Designing a nanobody against a probable molybdenum cofactor guanylyltransferase

A glutamate projects from a helix of the target, a probable molybdenum cofactor guanylyltransferase from Bacillales, placing a negative charge among mostly nonpolar neighbours. That helix, a nearby strand and adjoining loops form the site for this nanobody. Nothing here is measured at the bench: all structures and all effects on binding are computed predictions.

The target sequence: MESTMLLLAGGKSSRMGVNKALLRIGDEVNISRVASELAKVSQDVLIITNTFDDYRFLQLPLVADLHKDHGPLGGLHAGLTASKTNLHFLTACDMPFVSAAAINEIIGNYQPAFDAVIPEINGRIQPLFAVYHKSCLPVLAECLMRQELKMSHFLDKLAVKIIKENDFKLYHDDPEYFQHLFFNMNTMEDYQEAIHINQKGLHIKDGGHEL

The starting nanobody: EVQLVESGGGVVQPGGSLRLSCAASGFTFSKNIMYWYRQAAGIERELIASISSVGMTYYVDSVKGRFTISRDNSENTMYLQMNSLRAEDTGLYYCAKPRRIYYSSSSSGDDGLLVWGQGTLVTVSS

The predicted pose of the binder on its target:
């Protein structure tokens, strides 16, 4: 099934006080690395942002989130509405070590009766690293209209497949690498840890060889 | 016990119209998104339309502009008005709803995510 990659690049507000999408990890800007991994999965990559000038350098389609201050549901709605495909993968810049192999495994769990496929890793669901079908739009629009902005409230109204560590070939092949894929960068301490992880020579790439 | 009962199927000429109904019981209909799916012979079930609890709709491109999904929450009934019917619209039409808000770790079957009706047959033939 043809899919569109949705990359949330909104939200300046974090405990970091800076735009984490534009931080450098090694020689790469964070969002550039994430976008490059998404491009390995699909030619259709949309950047969801309200600050187009910050991301024009990516030379990828930019989509505005018209539901400003409505969190990730607003961004998801914008992406699903703008997309020309029925299936989507949603991610954000808080997972700097995202892998196209992991994305393809999550997509591979999709079946036509599902609205979404959501990983649960270490007991926590990952709704911003997950598959969404356009069939989510009515519930999404309802949640936005009613200002019910928690991801859990949105997901509670849908046909959602949850997949866990044991459903990933990558988890069985290399559990340590797998855990690094789901590293979240939300604080300056996390950013320093990301630098440390990158310096240790994290070379494992999704299903293919990186040059 | 959740029950979804479709009705209104039949035989119709190309260009004709039919109205399907889905009578729902055993759950709070007014709080649930509802779906219409169809299954042509030899093909997997496909989503064709959905409607949120407050009436927001989604349609696949092949039916958009020809089909209208609606609901009457006071009657616990969902409807599908099908206009300008084509031979390719022939199939079994199912109503469905999500089974649960969260799911167990079981990986058995697509059927675990949705509750299905028995289906009503629509035949478009000249």
């Amino acid at each position: 099934m043809e899919s569109t990659m949705l990359l949330l690049a909104g939200g300046k507000s974090s405990r970091m006080g800076v735009n984490k999408a534009l931080l450098r990890i090694g020689d790469e800007v964070n969002i550039s690395r994430v976008a490059s991994e998404l491009a390995k999965v699909s030619q259709d990559v949309l950047i969801i942002t309200n600050t187009f000038d910050d991301y024009r350098f990516l030379q990828l389609p930019l989509v505005a989130d018209l539901h400003k201050d409505h969190g990730p549901l607003g961004g998801l709605h914008a992406g699903l509405t703008a997309s020309k495909t029925n299936l989507h993968f949603l991610t954000a810049c808080d997972m700097p070590f995202v892998s196209a192999a992991a994305i393809n495994e999550i997509i591979g769990n999709y079946q036509p009766a599902f609205d979404a496929v959501i990983p649960e890793i270490n007991g926590r669901i990952q709704p911003l690293f997950a598959v969404y079908h356009k069939s989510c739009l009515p519930v999404l629009a309802e949640c936005l209209m009613r200002q019910e902005l928690k991801m859990s409230h949105f997901l509670d109204k849908l046909a959602v497949k949850i997949i866990k560590e044991n459903d990933f070939k990558l988890y069985h092949d290399d559990p340590e690498y797998f855990q690094h894929l789901f590293f979240n960068m939300n604080t300056m301490e996390d950013y320093q840890e990301a630098i440390h992880i990158n310096q240790k020579g994290l070379h494992i790439k999704d299903g293919g060889h990186e040059l | 016990e959740v029950q979804l009962v479709e009705s209104g199927g039949g035989v119709v000429q190309p260009g004709g119209s039919l109205r399907l109904s889905c009578a729902a019981s055993g759950f709070t209909f007014s709080k649930n998104i509802m779906y219409w799916y169809r299954q042509a012979a030899g093909i997997e079930r496909e989503l064709i339309a959905s409607i949120s609890s407050v009436g927001m709709t989604y349609y696949v491109d092949s039916v958009k502009g020809r089909f209208t999904i609606s609901r009457d929450n006071s009657e616990n009934t969902m409807y599908l008005q099908m206009n300008s019917l084509r031979a390719e619209d022939t199939g079994l039409y199912y109503c469905a709803k999500p089974r649960r808000i969260y799911y167990s770790s079981s990986s058995s079957g697509d059927d675990g995510l949705l509750v299905w009706g028995q289906g009503t047959l629509v035949t478009v033939s000249s």

Numbering is sequential along each chain and follows no antibody scheme. The binder's CDR2 loop lies against the helix and its glutamate, E142. CDR1 meets target V139 and D115, while CDR3 covers target A113, F114 and L158 through K161. Every substitution is made in the binder, on the best design so far, called the current lead.

Round 1 makes V54L/S105T. V54 in CDR2 rests against target E142 and M145, while S105 in CDR3 has no lasting contact. There is reason to expect that the pair makes binding stronger, and it becomes the current lead. L54 lies against target E142 and R146 and adds a backbone hydrogen bond to E142, while T105 grazes target K161. The longer leucine may seat CDR2 better, though neither substitution is tested alone.

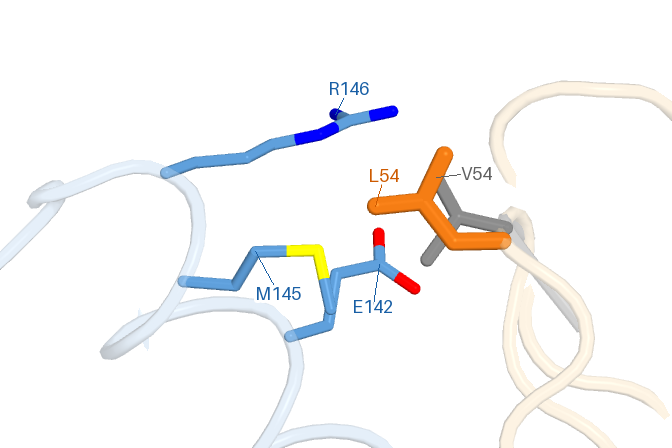
V54L beside target E142, M145 and R146, with the old side chain gray, the new one orange and target residues blue. Each close-up shows one of several predicted models, with close polar atoms joined by dashes; the text goes by what most predictions agree on, which may be fewer bonds.

Round 2 tries S52D/S104G. S52 touches target P138 and hydrogen-bonds to E142, and S104 brushes target K161 and I162. Grafting these onto the current lead is predicted to loosen its grip greatly, so both are dropped. No reliable bound arrangement emerges. Aspartate would replace a hydrogen-bond donor with a negative charge beside E142, and glycine might also make CDR3 floppier.

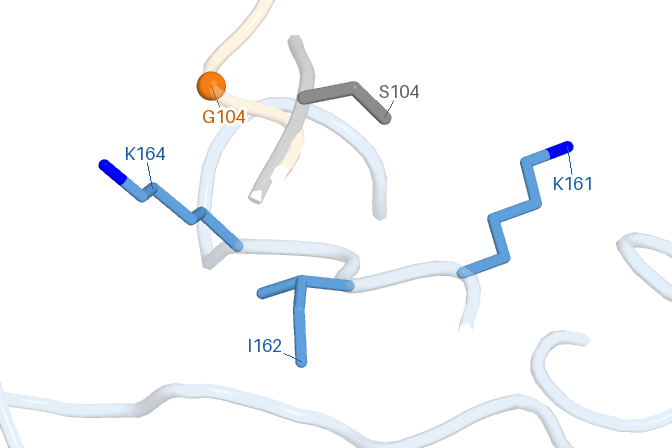
S104G near target K161, I162 and K164.

Round 3 tests S52W/L54Q. Both old residues hydrogen-bond to target E142, with S52 also meeting P138 and L54 meeting R146. Our model estimates that the pair sharply diminishes binding, and the lead stands. The variant cannot be placed with confidence. Tryptophan may be too bulky for the serine's space, while glutamine gives up a nonpolar surface.

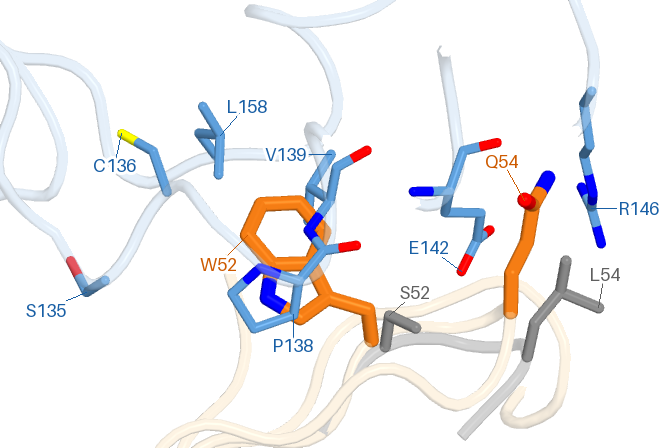
S52W/L54Q laid onto the earlier design's pose, near target P138, V139, E142 and R146.

Round 4 makes S104Y/S108D in CDR3. S104 only skims target K161 and I162, and S108 has no regular partner. Much weaker binding is expected, and neither is kept. Y104 reaches target K164, D108 finds no partner, and binder S52 loses its packing against target E142. That distant loss suggests the whole nanobody shifts, at a cost the new contact does not repay.

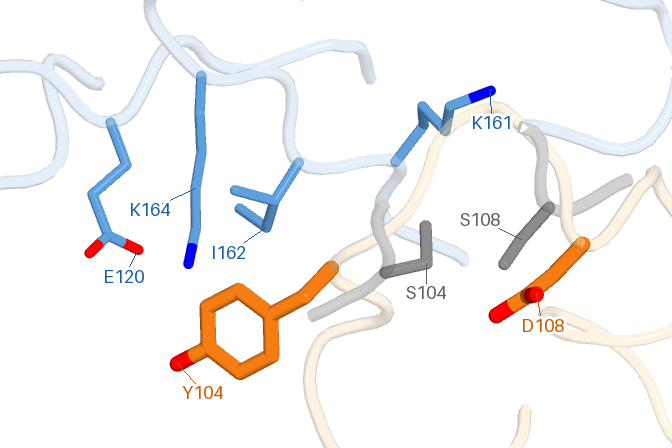
S104Y/S108D with target E120, K161, I162 and K164.

Round 5 tries S53N/T105S. S53 hydrogen-bonds to target E142 through both backbone and side chain, while T105 lightly touches target K161. Adding the pair loosens the modelled grip severely, so it is discarded. The bound position becomes uncertain. Since the starting design already accommodates serine at 105, suspicion falls on asparagine disturbing the bonds to E142, although it is not tested alone.

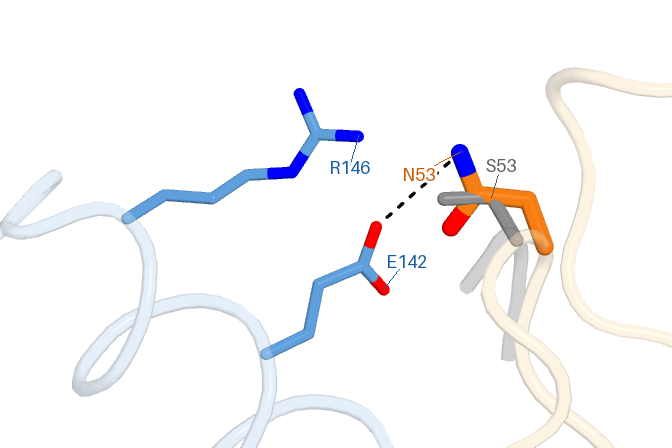
S53N beside target E142 and R146.

Round 6 tests Y35F/S53Y. Y35 leans on target D115 and hydrogen-bonds to it, and S53 holds target E142. The model estimates a large loss of binding, leaving the lead unchanged. There is no trustworthy complex to inspect. Phenylalanine lacks the hydroxyl offered to D115, and tyrosine at 53 carries its hydroxyl much farther out than serine does, so either could be responsible.

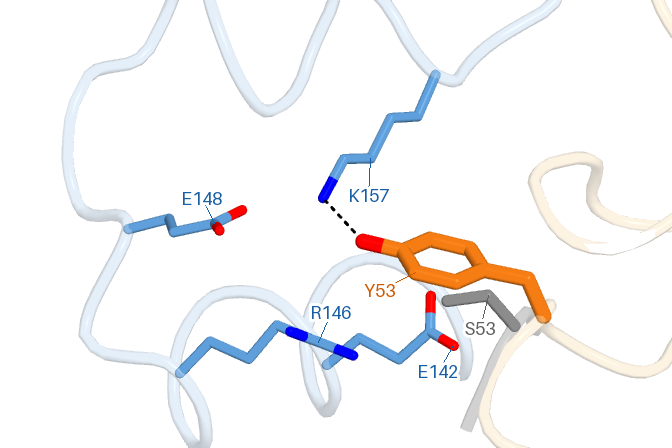
S53Y with target E142, R146, E148 and K157.

Round 7 makes Y103F/D110S. In the current lead, Y103 contacts target I162 and D110 contacts target A113. There is reason to expect binding that is neither stronger nor weaker, and the pair is not adopted. F103 meets target L155 and I162, while S110 skims the target loop from Q111 to F114. The hydroxyl and carboxylate both seem dispensable, unless opposing effects cancel.

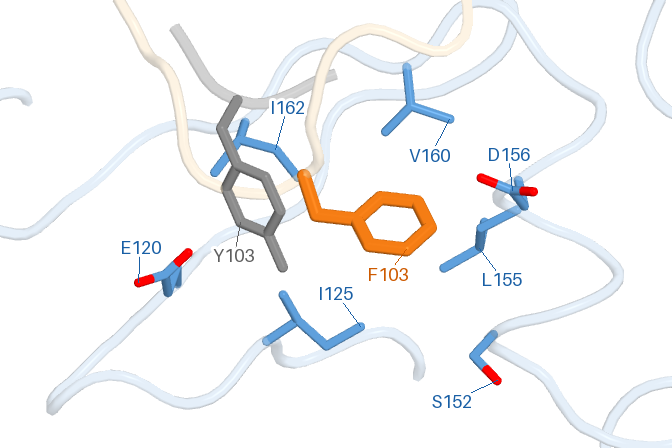
Y103F among target residues including L155, V160 and I162.

Round 8 tries S104G/L113Q. S104 sits at the fringe of target K161 and I162, whereas binder L113 nestles against target F114, A159, V160 and K161. Grafting these on is predicted to loosen the grip drastically, and both are rejected. No dependable pose results. A polar amide probably suits this largely nonpolar patch poorly, but S104G also appears in round 2 and may share the blame.

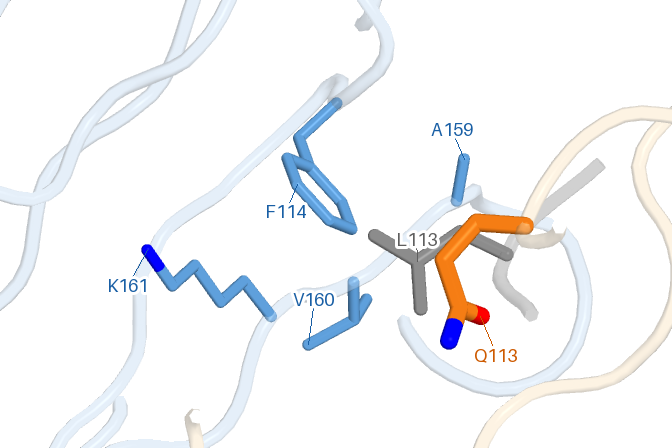
L113Q against target F114, A159, V160 and K161.

Round 9 tests M56D alone. M56 stretches across target P138, A141, E142 and M145. Our model estimates that this diminishes binding, so methionine stays. D56 reaches only P138 and A141, and the hydrogen bonds from binder S52 and L54 to E142 vanish, although binder Y103 gains target K164. The short acid likely covers too little of the helix and repels its glutamate.

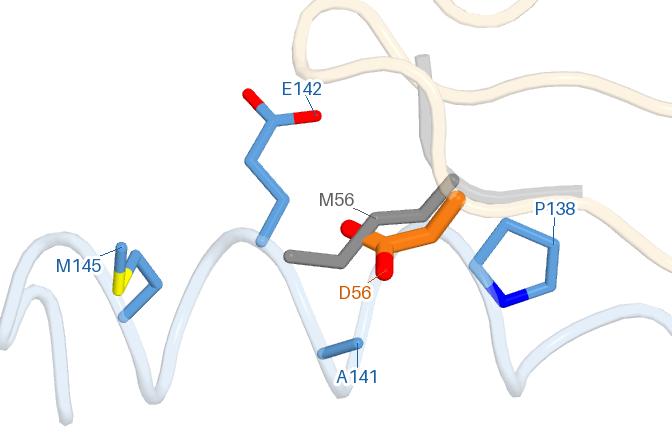
M56D beside target P138, A141, E142 and M145.

Round 10 makes S107D, at a CDR3 serine with no persistent target contact. Binding is expected to be weaker, and the substitution is dropped. The aspartate has no stable partner either, so the contacts do not explain this result.

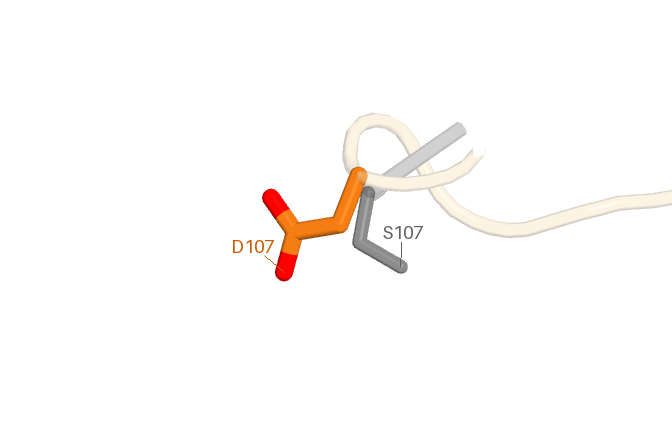
S107D, with no target residue near enough to draw.

Round 11 tries I33N/L54D. I33 in CDR1 rests on target V139, and L54 lies along target E142 and R146. Placing both on the current lead greatly loosens its predicted grip, and neither is carried forward. The model settles on no convincing complex. Both swaps make a nonpolar contact polar, and one brings an acid toward E142, so each is a plausible cause.

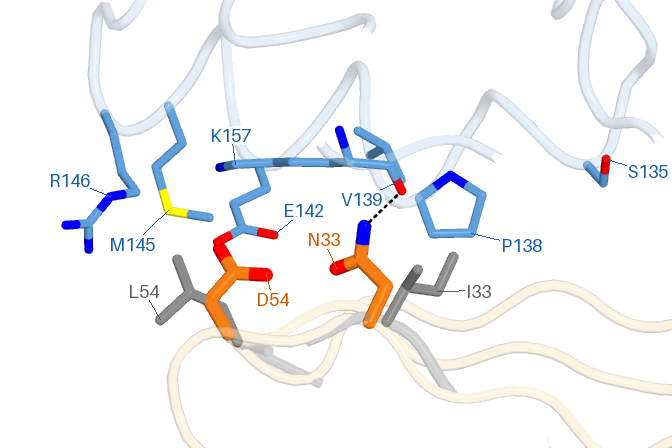
I33N/L54D near target V139, E142, M145 and R146.

Round 12 tests M56F/L113V. M56 covers target P138, A141, E142 and M145, and binder L113 covers target F114 and A159 through K161. The model estimates that the pair boosts binding, making this the current lead. F56 keeps all the methionine's partners, while V113 keeps the leucine's and adds target A113. A rigid ring may fit the helix better, or compact valine may let CDR3 settle closer; the credit cannot be divided.

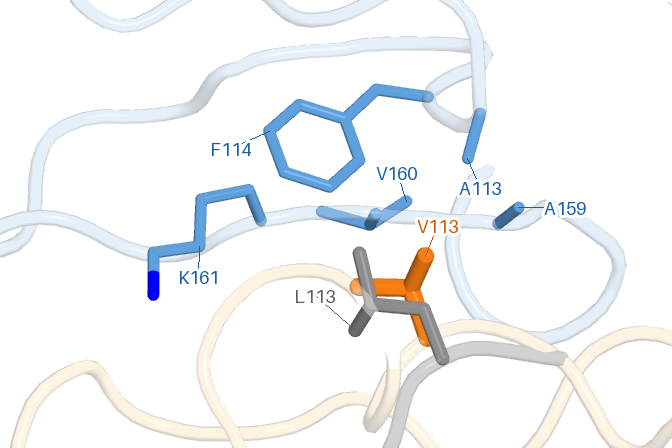
L113V with target A113, F114, A159, V160 and K161.

Round 13 makes L54D by itself. L54 still touches target E142 and R146, with its backbone bonded to E142. There is reason to expect far weaker binding, so leucine remains. The variant has no well-defined pose, showing that L54D can do this damage without I33N. Repulsion from E142 and lost nonpolar contact probably outweigh any attraction to R146.

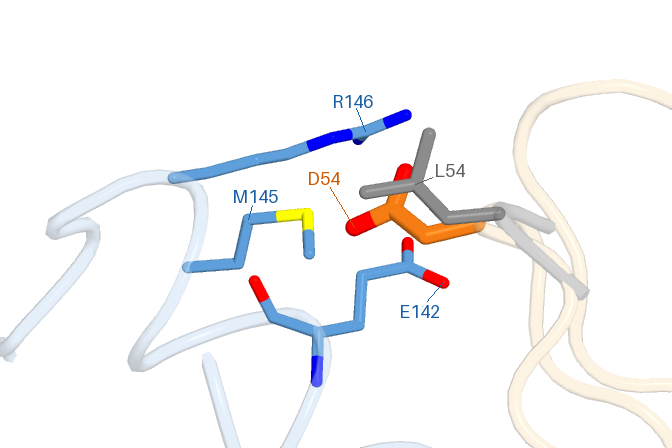
L54D laid onto the earlier design's pose, beside target E142, M145 and R146.

Round 14 tries Y58T/I101S. Y58 spans target K134, S135 and P138, and I101 touches target V160. Grafting them onto the current lead is predicted to loosen its grip markedly, and both are set aside. Where this variant would sit is unclear. Shrinking both side chains presumably removes packing from the helix and the strand at once.

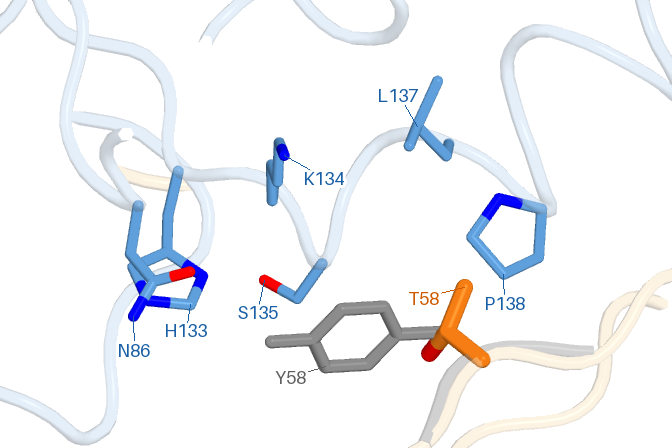
Y58T laid onto the earlier design's pose, near target K134, S135 and P138.

Round 15 tests D110P. In the current lead, D110 no longer has a consistent target contact. Our model estimates that the substitution boosts binding, and it joins the lead. P110 settles against target A113, while binder V113 gives up that contact and binder S52 stops packing against target E142 but keeps its hydrogen bond. Proline may stiffen CDR3 in a useful shape while supplying a nonpolar ring. Charge removal alone seems a less likely reason, since the pair containing D110S brings no gain.

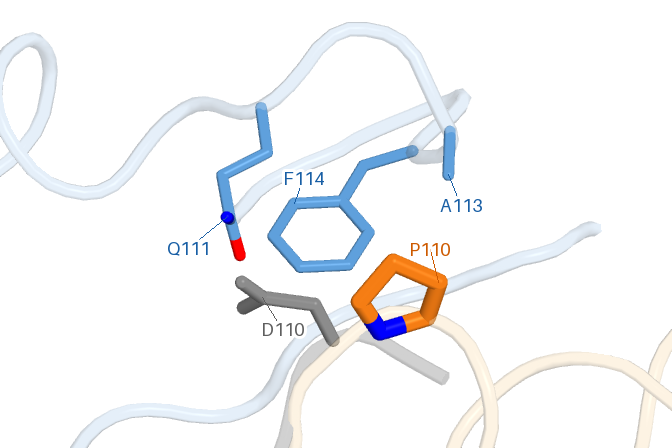
D110P beside target Q111, A113 and F114.

Round 16 makes V113W. The valine touches target F114, A159, V160 and K161. Far weaker binding is expected, so valine is retained. W113 reaches only target A113 and F114. Binder P98 and L114 lose target A159, and binder Y35 loses its packing with target D115, although S52 regains packing with target E142. The large indole appears to wedge CDR3 away from the strand.

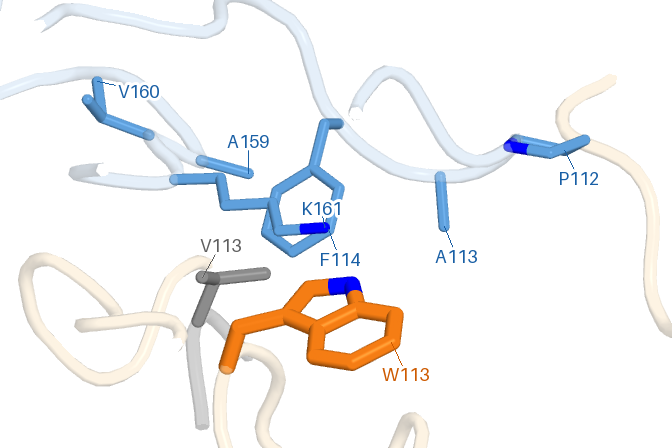
V113W with target A113, F114, A159, V160 and K161.

Round 17 tries F56S/Y58L. Between them, the old rings cover the target helix from K134 to M145. The pair loosens the computed grip a great deal and is discarded. S56 touches only target P138, and L58 keeps target S135 and P138 but misses K134. Binder Y35 also loses packing with target D115, and framework Y37 loses its hydrogen bond to the target A113 backbone. Broad coverage of the helix may therefore steady the rest of the interface.

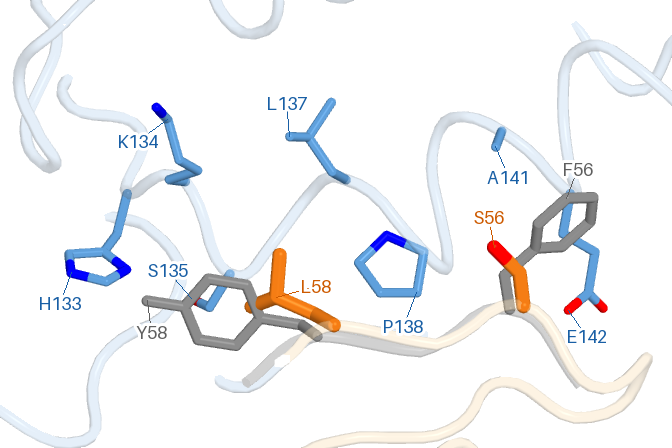
F56S/Y58L along target K134, S135, P138, A141 and E142.

Round 18 tests F56W/S108D. F56 contacts target P138, A141, E142 and M145, and S108 now makes a backbone hydrogen bond to target K161. The model estimates diminished binding, and the lead holds. W56 loses M145, D108 trades its bond for a glancing touch on target F114, and binder I101 loses target I162. Tryptophan may fit the helix awkwardly, or aspartate may unsettle CDR3, as it may in round 4.

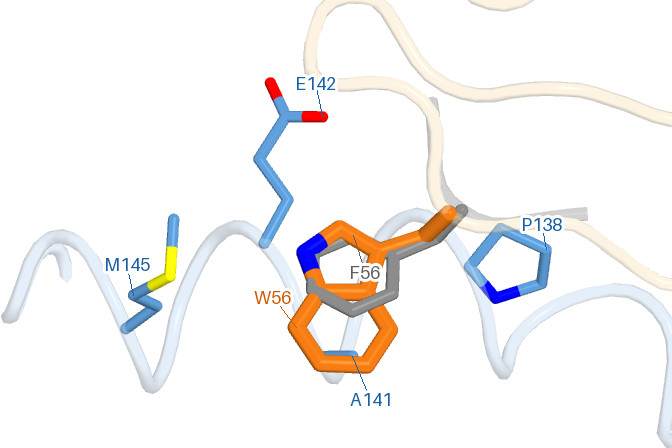
F56W beside target P138, A141, E142 and M145.

The best design overall comes from round 15 and carries V54L/M56F/S105T/D110P/L113V. It is predicted to bind far better than the starting nanobody, and its interface is modelled with confidence.

Its sequence: EVQLVESGGGVVQPGGSLRLSCAASGFTFSKNIMYWYRQAAGIERELIASISSLGFTYYVDSVKGRFTISRDNSENTMYLQMNSLRAEDTGLYYCAKPRRIYYSTSSSGPDGVLVWGQGTLVTVSS

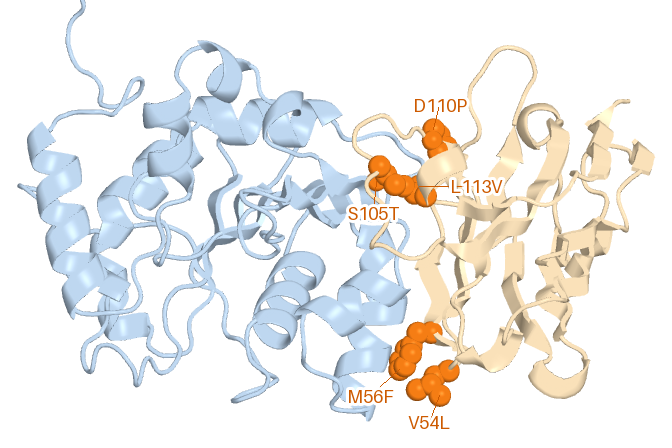
The whole final complex, with the target pale blue, the binder pale orange and side chains that differ from the start as orange spheres.

At the target helix, the predictions favor hydrogen-bond donors for E142 with nonpolar cover around them. In the binder this means small serines at 52 and 53, leucine at 54, phenylalanine or methionine at 56 to reach target M145, and tyrosine at 58. Binder I33 against target V139 and Y35 bonded to target D115 look worth keeping, though they, like 52, 53 and 58, are changed only in pairs.

At the strand and neighbouring loop, the predictions favor a modest aliphatic side chain at binder 113 and proline at 110, with I101 against the strand and the backbone of 105, 106 and 108 bonded to target K161. They argue against acids near E142 or at binder 107, and against tryptophan at binder 113. With less certainty, they also disfavor an acid at 108, bulk at 52 or 53, and a polar side chain at 113.